# A nanobody against a dephospho-CoA kinase/protein folding accessory domain-containing protein

The target was a dephospho-CoA kinase/protein folding accessory domain-containing protein from Eubacteriales, possibly just one domain of it.

Target sequence: MQGVERHKVRLLPHCEEWKEEFEEVKKQLKEIFGDNVNYIQHVGSTSISGIYAKPILDIAIVLKSFEDMNIEGMKKAGYDYCGTQNNKKNRYLFVLRGEGEISLRHIHCYESNNVDFYFVTRFRDFLNEHKEYAKEYSDLKISLAKQYPDDRNTYTDKKESFVRMIYQKIDSGKYKGDIIK

Starting nanobody: QVQLQESGGGLVQAGGSLRLSCAASGGTSRIYIMGWFRQAPGKEREFVAASVWILGMTYYADSVRGRFTISRDNAKNTVYLEMNSLKPEDTAVYYCAATATPGGNPPEPEDYDFWGQGTQVTVSS

Co-folded model of the target and the binder:
């Protein structure tokens, strides 16, 4: 993973090595969490073919129980345990960092009751199947990265209306993709 | 503002059935999850059932699984709760809840943005 400095925005064209890194990390996560794993999926913009993305690997993992979450195993693998994000109580984050506080990997942990996993995987699958919307998303991100290169929070907030529009299209009942473990 | 209106509560004998409805109206927000909670006198509010619209997923509390069925009518922005084999311990005020935020944990009341006024269900022995 090339990574991005904390609070900055930098985009790269889609890189085939991102999927290869995901497969290596998936193996590692299966070893760390063992039988506690329900699902592990490559998510976020690096999982969408043919678009510009921040070169940070986003992985969604669903655990059977947070009571048995192997936090120490993740720390030994070099991850920072960041706990919950933005006052959300039902998901957790691990971050792998490089030198200079560069973000390389974000591991989003969900309990089995949490539906965020299904929303993020459906978003990914919809854009991979609809190249016109994937291009629109890519062009939007490029434009926002030029406007807000040092303000990741505003960059993320300004994408929200596009993301909601995609979920409305998925909700129209035309998409039935399966989840792959 | 989104408004939720429950209906279908009432008095029923143990072993009987009721159907609750909750219609969403007003506001421009898309509803992603609709759920039912209940509160008996002197007890904490507890989760009953939820429907996740984008995914067609349903969630049930263990105490009602197999007896209650949640369903939806997307054209009417309405969710239904079919309650069968009712027991006196099902006596409570039933609240409809909804969120306009995609995602969340359906059993958690803090993840819901909008709440109905409640409808009384009383199950006599």
């Amino acid at each position: 993973m090339q990574g991005v400095e904390r609070h900055k925005v930098r985009l790269l064209p889609h890189c085939e090595e991102w999927k290869e890194e995901f497969e290596e990390v998936k193996k590692q996560l299966k070893e760390i969490f063992g039988d506690n794993v329900n699902y592990i999926q490559h998510v976020g913009s690096t999982s969408i073919s043919g678009i510009y993305a921040k070169p940070i690997l986003d992985i969604a993992i669903v655990l059977k129980s947070f009571e048995d979450m192997n936090i120490e195993g993740m720390k030994k693998a070099g991850y920072d345990y960041c706990g919950t994000q933005n006052n959300k109580k039902n998901r957790y984050l691990f971050v792998l960092r490089g030198e200079g506080e560069i973000s390389l990997r974000h591991i989003h942990c969900y309990e089995s009751n949490n539906v965020d996993f299904y929303f993020v995987t459906r978003f990914r699958d919809f854009l991979n199947e609809h190249k016109e919307y994937a291009k629109e998303y890519s062009d939007l991100k490029i434009s926002l990265a030029k406007q807000y290169p040092d303000d990741r929070n505003t960059y993320t907030d300004k994408k929200e209306s596009f993301v909601r529009m995609i979920y409305q299209k998925i909700d129209s009942g035309k998409y039935k993709g399966d989840i792959i473990k | 503002q989104v408004q939720l209106q429950e209906s279908g509560g009432g008095l029923v004998q143990a072993g009987g059935s009721l159907r609750l409805s909750c219609a969403a109206s007003g506001g421009t927000s898309r509803i992603y999850i609709m759920g039912w909670f209940r509160q008996a006198p002197g007890k904490e509010r507890e989760f009953v059932a939820a429907s996740v619209w984008i995914l067609g997923m349903t969630y049930y509390a263990d105490s009602v699984r197999g007896r209650f069925t949640i369903s939806r009518d997307n054209a009417k922005n309405t969710v239904y709760l079919e309650m069968n084999s009712l027991k006196p311990e099902d006596t409570a005020v039933y609240y409809c809840a909804a969120t306009a935020t995609p995602g969340g944990n359906p059993p958690e009341p803090e993840d819901y943005d909008f709440w109905g006024q409640g409808t009384q269900v009383t199950v006599s022995s």

Residues are numbered sequentially along each chain, without an antibody numbering scheme. The target's site was largely helical, comprising Lys88, Val115, Asp116, Tyr118, Phe119, Arg122, Arg164, Tyr167, Gln168, Ile170 and Asp171, with Glu111, Asn113 and Asn114 in loops. All structures and outcomes here came from a structure prediction model, and none was verified experimentally.

Initially, the nanobody's Tyr32 (CDR1), Ile54 (CDR2) and Pro102 (CDR3) met target Phe119 and Tyr167. Its Leu55 and Met57 lay against target Tyr118, while CDR3 ran past target Asn113, Val115 and Asp116. Each step changed the parent, meaning the best design up to that point, and was compared with it.

## Step 1: p.Arg30His

With p.Arg30His in CDR1, the nanobody was predicted to bind better. Arginine had only grazed target Asp171, whereas histidine rested against target Gln168. A compact ring may have suited this helix surface better than a long, flexible cation. Although nanobody Tyr59 lost its packing and hydrogen bond with target Asn113, the variant became the parent.

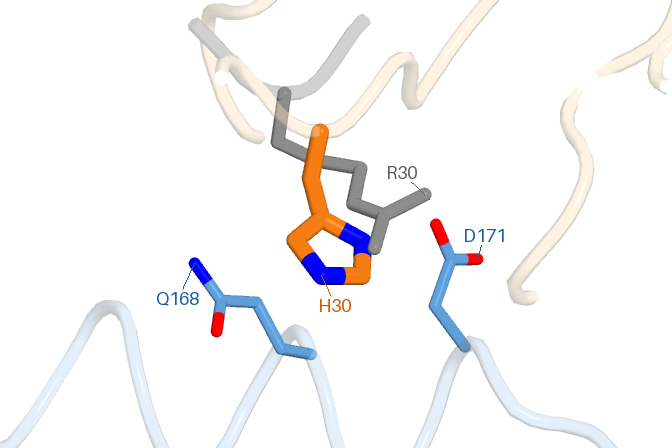
Position 30 in p.Arg30His near target Gln168 and Asp171, with the old side chain gray, the new one orange and target residues blue. Each close-up shows one of several predicted models, with close polar atoms joined by dashes; the text counts only contacts that most of the models share.

## Step 2: p.Gly104Leu

The CDR3 substitution p.Gly104Leu was predicted to bind far worse. The glycine's backbone had hydrogen-bonded to target Asp116 and to the backbone of target Val115, but with leucine the model could not place the nanobody reliably. Glycine permits close approaches and unusual backbone angles, either of which this loop may have needed. Gly104 stayed.

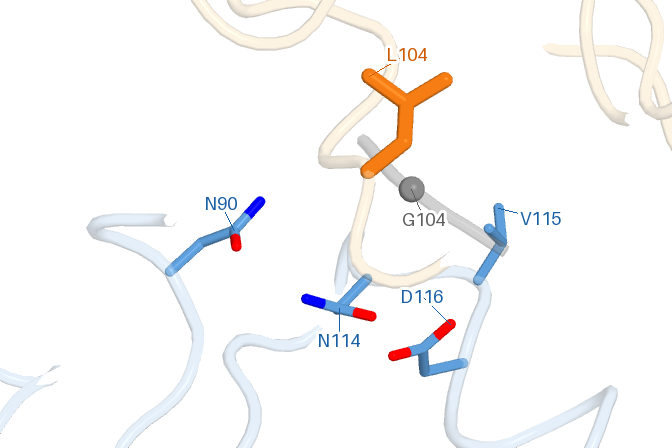
The p.Gly104Leu substitution beside target Asn90, Asn114, Val115 and Asp116.

## Step 3: p.Leu55Lys

Predicted binding was much worse after p.Leu55Lys in CDR2. Leucine had lain against target Tyr118, and the lysine variant found no dependable binding position. Replacing a branched hydrocarbon with a charged chain probably spoiled a hydrophobic contact, and nearby target Arg122 may have added repulsion. Leucine was retained.

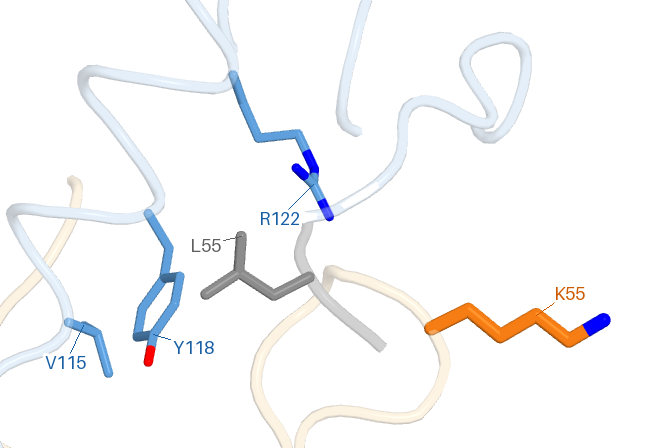
The p.Leu55Lys variant overlaid on the parent's pose, with target Val115, Tyr118 and Arg122.

## Step 4: p.Asn105Arg

In CDR3, p.Asn105Arg left predicted binding about the same. Both side chains touched target Asn90, Asn113 and Asn114, and arginine turned a hydrogen bond with target Glu111 into a salt bridge. Meanwhile, nanobody Glu110 lost its salt bridge to target Lys89, perhaps cancelling any benefit. The parent was kept.

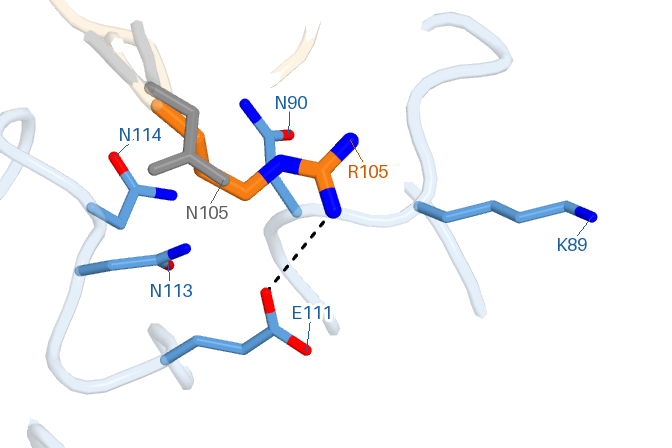
The p.Asn105Arg substitution among target Lys89, Asn90, Glu111, Asn113 and Asn114.

## Step 5: p.His30Tyr + p.Asn105Leu

Together, p.His30Tyr + p.Asn105Leu were predicted to bind worse. Tyrosine kept the contact with target Gln168, reached Arg164 and hydrogen-bonded to Asp171. Leucine stayed against the target's polar loop but lost the Asn114 contact and could not hydrogen-bond to Glu111. That loss may have outweighed the additions, which included a salt bridge from nanobody Glu108 to target Lys89. The substitutions' effects could not be separated, and neither was kept.

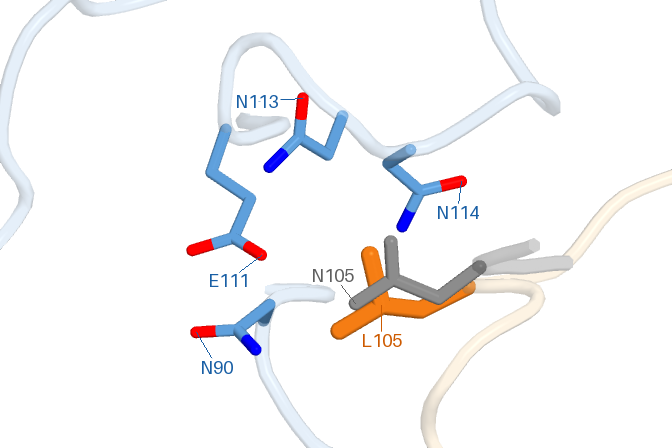
The p.Asn105Leu substitution beside target Asn90, Glu111, Asn113 and Asn114.

## Step 6: p.Gly104Asn

The p.Gly104Asn variant was predicted to bind far worse. In place of glycine's backbone hydrogen bonds to target Val115 and Asp116, there was no trustworthy arrangement to inspect. A polar side chain had now fared like a hydrophobic one, suggesting that the difficulty lay in having a side chain here at all. The parent stood.

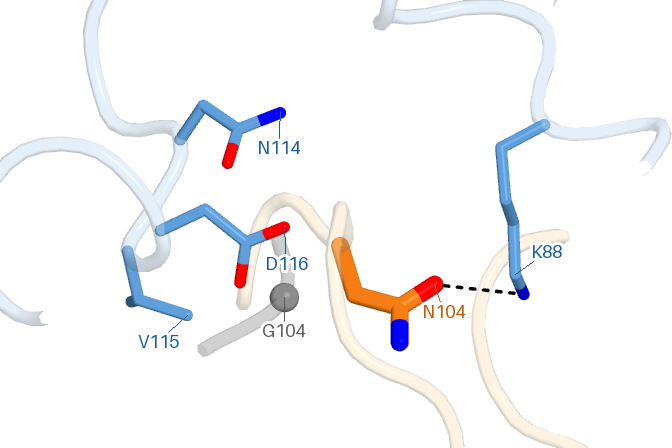
The p.Gly104Asn substitution near target Lys88, Asn114, Val115 and Asp116.

## Step 7: p.Leu55Tyr

Introducing p.Leu55Tyr gave a nanobody predicted to bind much worse. Leucine's contact with target Tyr118 gave way to an uncertain placement of the whole binder. Because tyrosine is uncharged, charge could not account for both results at this position, and leucine's size and shape probably mattered too. Leu55 remained.

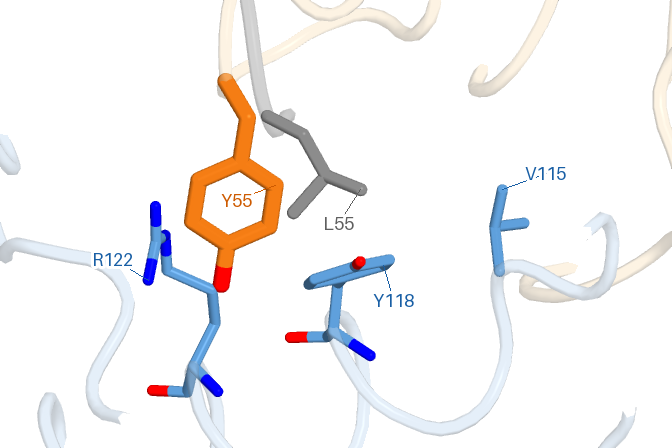
The p.Leu55Tyr variant superimposed on the parent's pose, with target Val115, Tyr118 and Arg122.

## Step 8: p.Ile54Val

With p.Ile54Val in CDR2, the design was predicted to bind better. Valine preserved isoleucine's contacts with target Phe119, Tyr167 and Ile170 and also met Asp171. Being a carbon smaller but still branched next to the backbone, it may have let the loop settle more comfortably against this mostly hydrophobic patch. Val54 was carried forward.

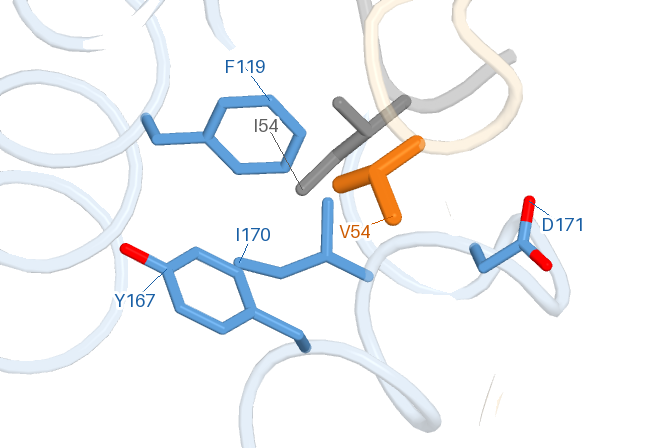
The p.Ile54Val substitution against target Phe119, Tyr167, Ile170 and Asp171.

## Step 9: p.Gly103Asp + p.Asn105Arg

The CDR3 pair p.Gly103Asp + p.Asn105Arg was predicted to bind far worse. Gly103 had lightly brushed target Arg91, Val115, Asp116 and Phe119, while Asn105 had hydrogen-bonded to target Glu111 and Asn114. The variant could not be positioned with confidence. Since Arg105 was neutral in an earlier parent, suspicion fell on Asp103, whose negative charge might repel target Asp116, though it was not tested alone. Both were discarded.

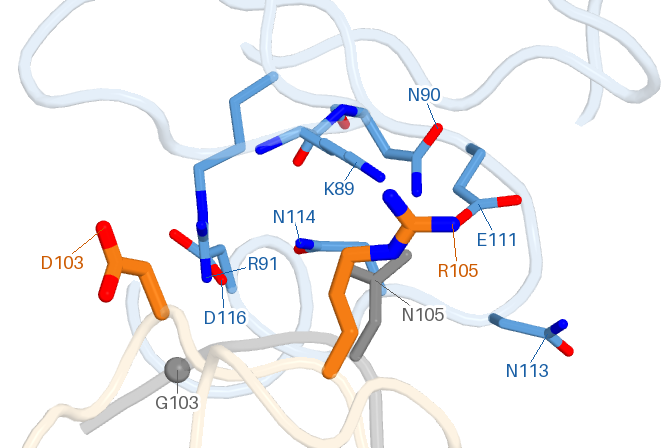
The p.Gly103Asp + p.Asn105Arg variant laid over the parent's pose, with target Lys89, Asn90, Arg91, Glu111, Asn113, Asn114 and Asp116.

## Step 10: p.Tyr32Leu + p.Asp111Ser

A design carrying p.Tyr32Leu + p.Asp111Ser was predicted to bind much worse. Tyr32 had pressed against target Phe119 and Tyr167, whereas the nanobody's Asp111, in CDR3, had only skimmed target Lys88. No reliable complex emerged. Losing an aromatic ring from the hydrophobic patch was a plausible cause, but removing the aspartate could also have disturbed CDR3. The parent was unchanged.

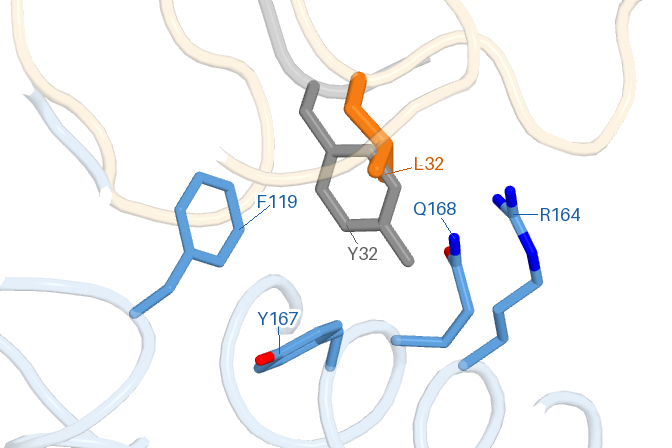
The p.Tyr32Leu substitution near target Phe119, Arg164, Tyr167 and Gln168.

## Step 11: p.Val54Leu + p.Pro102Ala

Combining p.Val54Leu + p.Pro102Ala produced a variant predicted to bind worse. Both positions still touched target Phe119 and Tyr167, but leucine lost valine's contact with target Ile170. Elsewhere, nanobody Tyr32 left target Tyr167 and the salt bridge from nanobody Glu110 to target Lys89 disappeared, while nanobody Leu55 and Tyr59 picked up target Arg122 and Asn113, respectively. Altered branching at 54 or lost rigidity at 102 might have shifted the fit. Neither substitution was adopted.

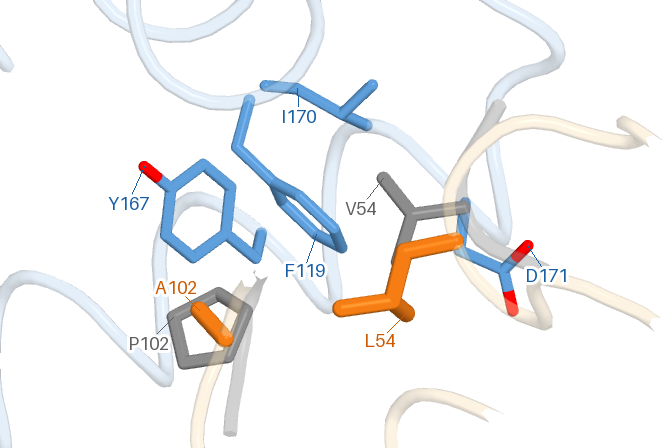
The p.Val54Leu + p.Pro102Ala substitutions beside target Phe119, Tyr167, Ile170 and Asp171.

## Step 12: p.Gly103Arg

Predicted binding was essentially unchanged by p.Gly103Arg. Arginine lay against target Asp116, where glycine had made only glancing contact, and nanobody Trp53 gained packing and a hydrogen bond with target Asp171. These additions brought no clear advantage, so the parent stayed. Unlike its neighbor at 104, however, position 103 had accommodated a large side chain.

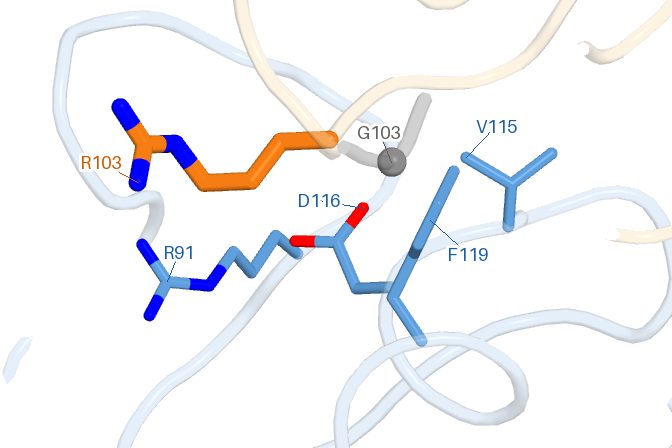
The p.Gly103Arg substitution near target Arg91, Val115, Asp116 and Phe119.

## Step 13: p.His30Leu + p.Gly103Arg

The combination p.His30Leu + p.Gly103Arg was predicted to bind better. Leucine kept histidine's contact with target Gln168 and added Arg164, possibly nestling against the hydrocarbon portions of those side chains. Arg103 again met target Asp116, and nanobody Tyr59 recovered its packing and hydrogen bond with target Asn113. Because Arg103 alone had been neutral in the same parent, Leu30 probably supplied the gain, alone or in cooperation with it. Both entered the new parent.

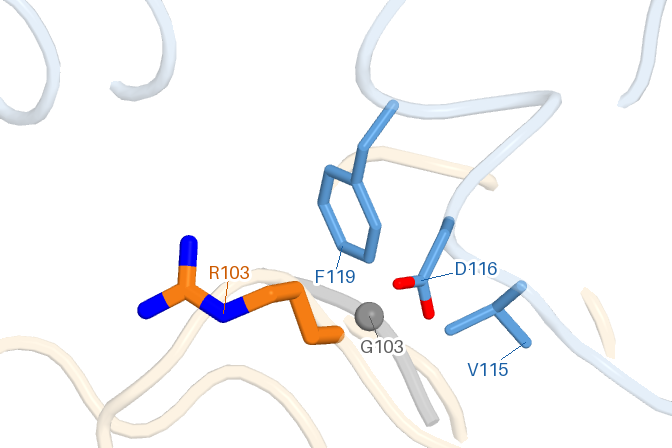
The p.Gly103Arg substitution beside target Val115, Asp116 and Phe119.

## Step 14: p.Val52Met

After p.Val52Met in CDR2, the nanobody was predicted to bind far worse. Valine had sat against target Val115 and Phe119, and with methionine the model settled on no convincing placement. Both residues are hydrophobic, so the longer chain probably did not fit the available space. Val52 was preserved.

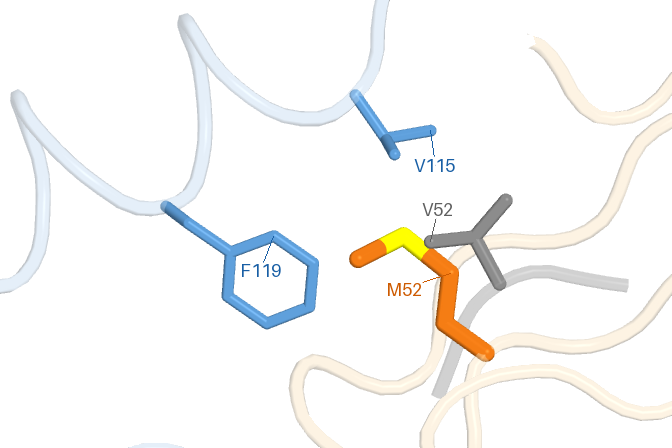
The p.Val52Met substitution next to target Val115 and Phe119.

## Step 15: p.Trp53Ser + p.Thr101Gln

With p.Trp53Ser + p.Thr101Gln, the design was predicted to bind better. In CDR2, tryptophan had touched target Gln168 and hydrogen-bonded to Asp171, whereas serine only grazed target Phe119 and Asp171. Position 101, in CDR3, had no persistent target contact before or after. Nanobody Ser29 gained a hydrogen bond to target Gln168, perhaps because the bulky ring had gone. The contacts explained the gain only partly, and neither substitution could be credited individually. Both were carried forward.

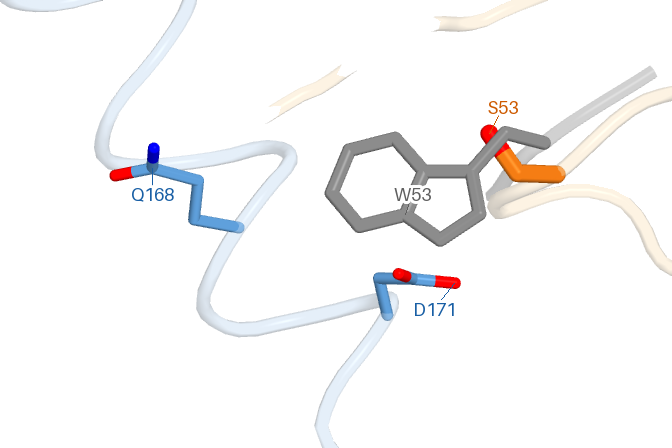
The p.Trp53Ser substitution near target Gln168 and Asp171.

## Step 16: p.Leu55Lys + p.Gly104Val

The p.Leu55Lys + p.Gly104Val variant was predicted to bind much worse. In the parent, Leu55 had contacted target Tyr118 and Phe119, and Gly104 had made its backbone hydrogen bonds to target Val115 and Asp116. The variant's placement was unreliable. This agreed with the earlier results at both positions, and either substitution might have sufficed. The parent was retained.

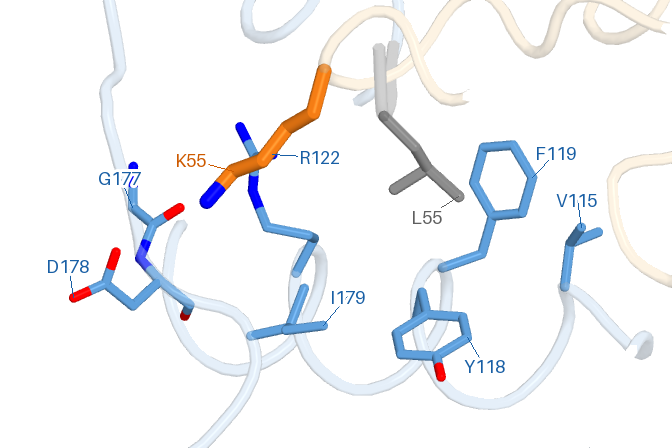
The p.Leu55Lys substitution, with the variant overlaid on the parent's pose, and target Val115, Tyr118, Phe119, Arg122, Gly177, Asp178 and Ile179.

## The final design

The best design overall came from step 15 and differed from the start by p.Arg30Leu + p.Trp53Ser + p.Ile54Val + p.Thr101Gln + p.Gly103Arg. It was predicted to bind far better than the starting nanobody, and its interface was modelled with confidence.

Final nanobody: QVQLQESGGGLVQAGGSLRLSCAASGGTSLIYIMGWFRQAPGKEREFVAASVSVLGMTYYADSVRGRFTISRDNAKNTVYLEMNSLKPEDTAVYYCAATAQPRGNPPEPEDYDFWGQGTQVTVSS

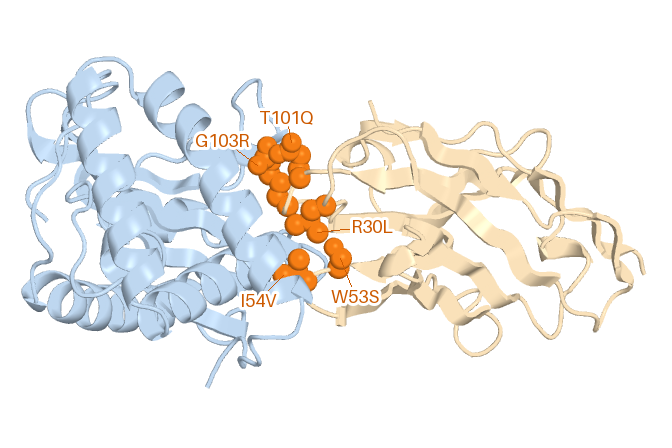
The whole final complex, with the target pale blue, the nanobody pale orange and side chains that differ from the start as orange spheres.

## What this target wants from a binder

The predictions favored closely fitted hydrophobic side chains around target Val115, Tyr118, Phe119, Tyr167 and Ile170. On the nanobody, that meant valine at 52 and 54 and leucine at 55. Tyr32 and Pro102 completed the contact with target Phe119 and Tyr167, although each was changed only as part of a pair. At the patch's edge, the best design placed Leu30 against target Arg164, Tyr167 and Gln168, with Ser29 hydrogen-bonded to Gln168 and a small serine at 53.

In CDR3, the predictions favored glycine at 104, whose backbone bonded to target Val115 and Asp116. A hydrogen-bonding side chain at 105, either asparagine or arginine, suited target Glu111, and arginine was tolerated at 103. Nanobody Met57, Tyr59, Pro106 and Pro107 also lined the interface but were never varied.

The clearest things to avoid, according to the predictions, were a side chain at 104, lysine or tyrosine at 55, and methionine at 52. Aspartate at 103 and leucine at 32, 54 or 105 were suspect on the weaker evidence of paired substitutions. Extra contacts did not reliably improve predicted binding, and the fit of each side chain appeared to matter more.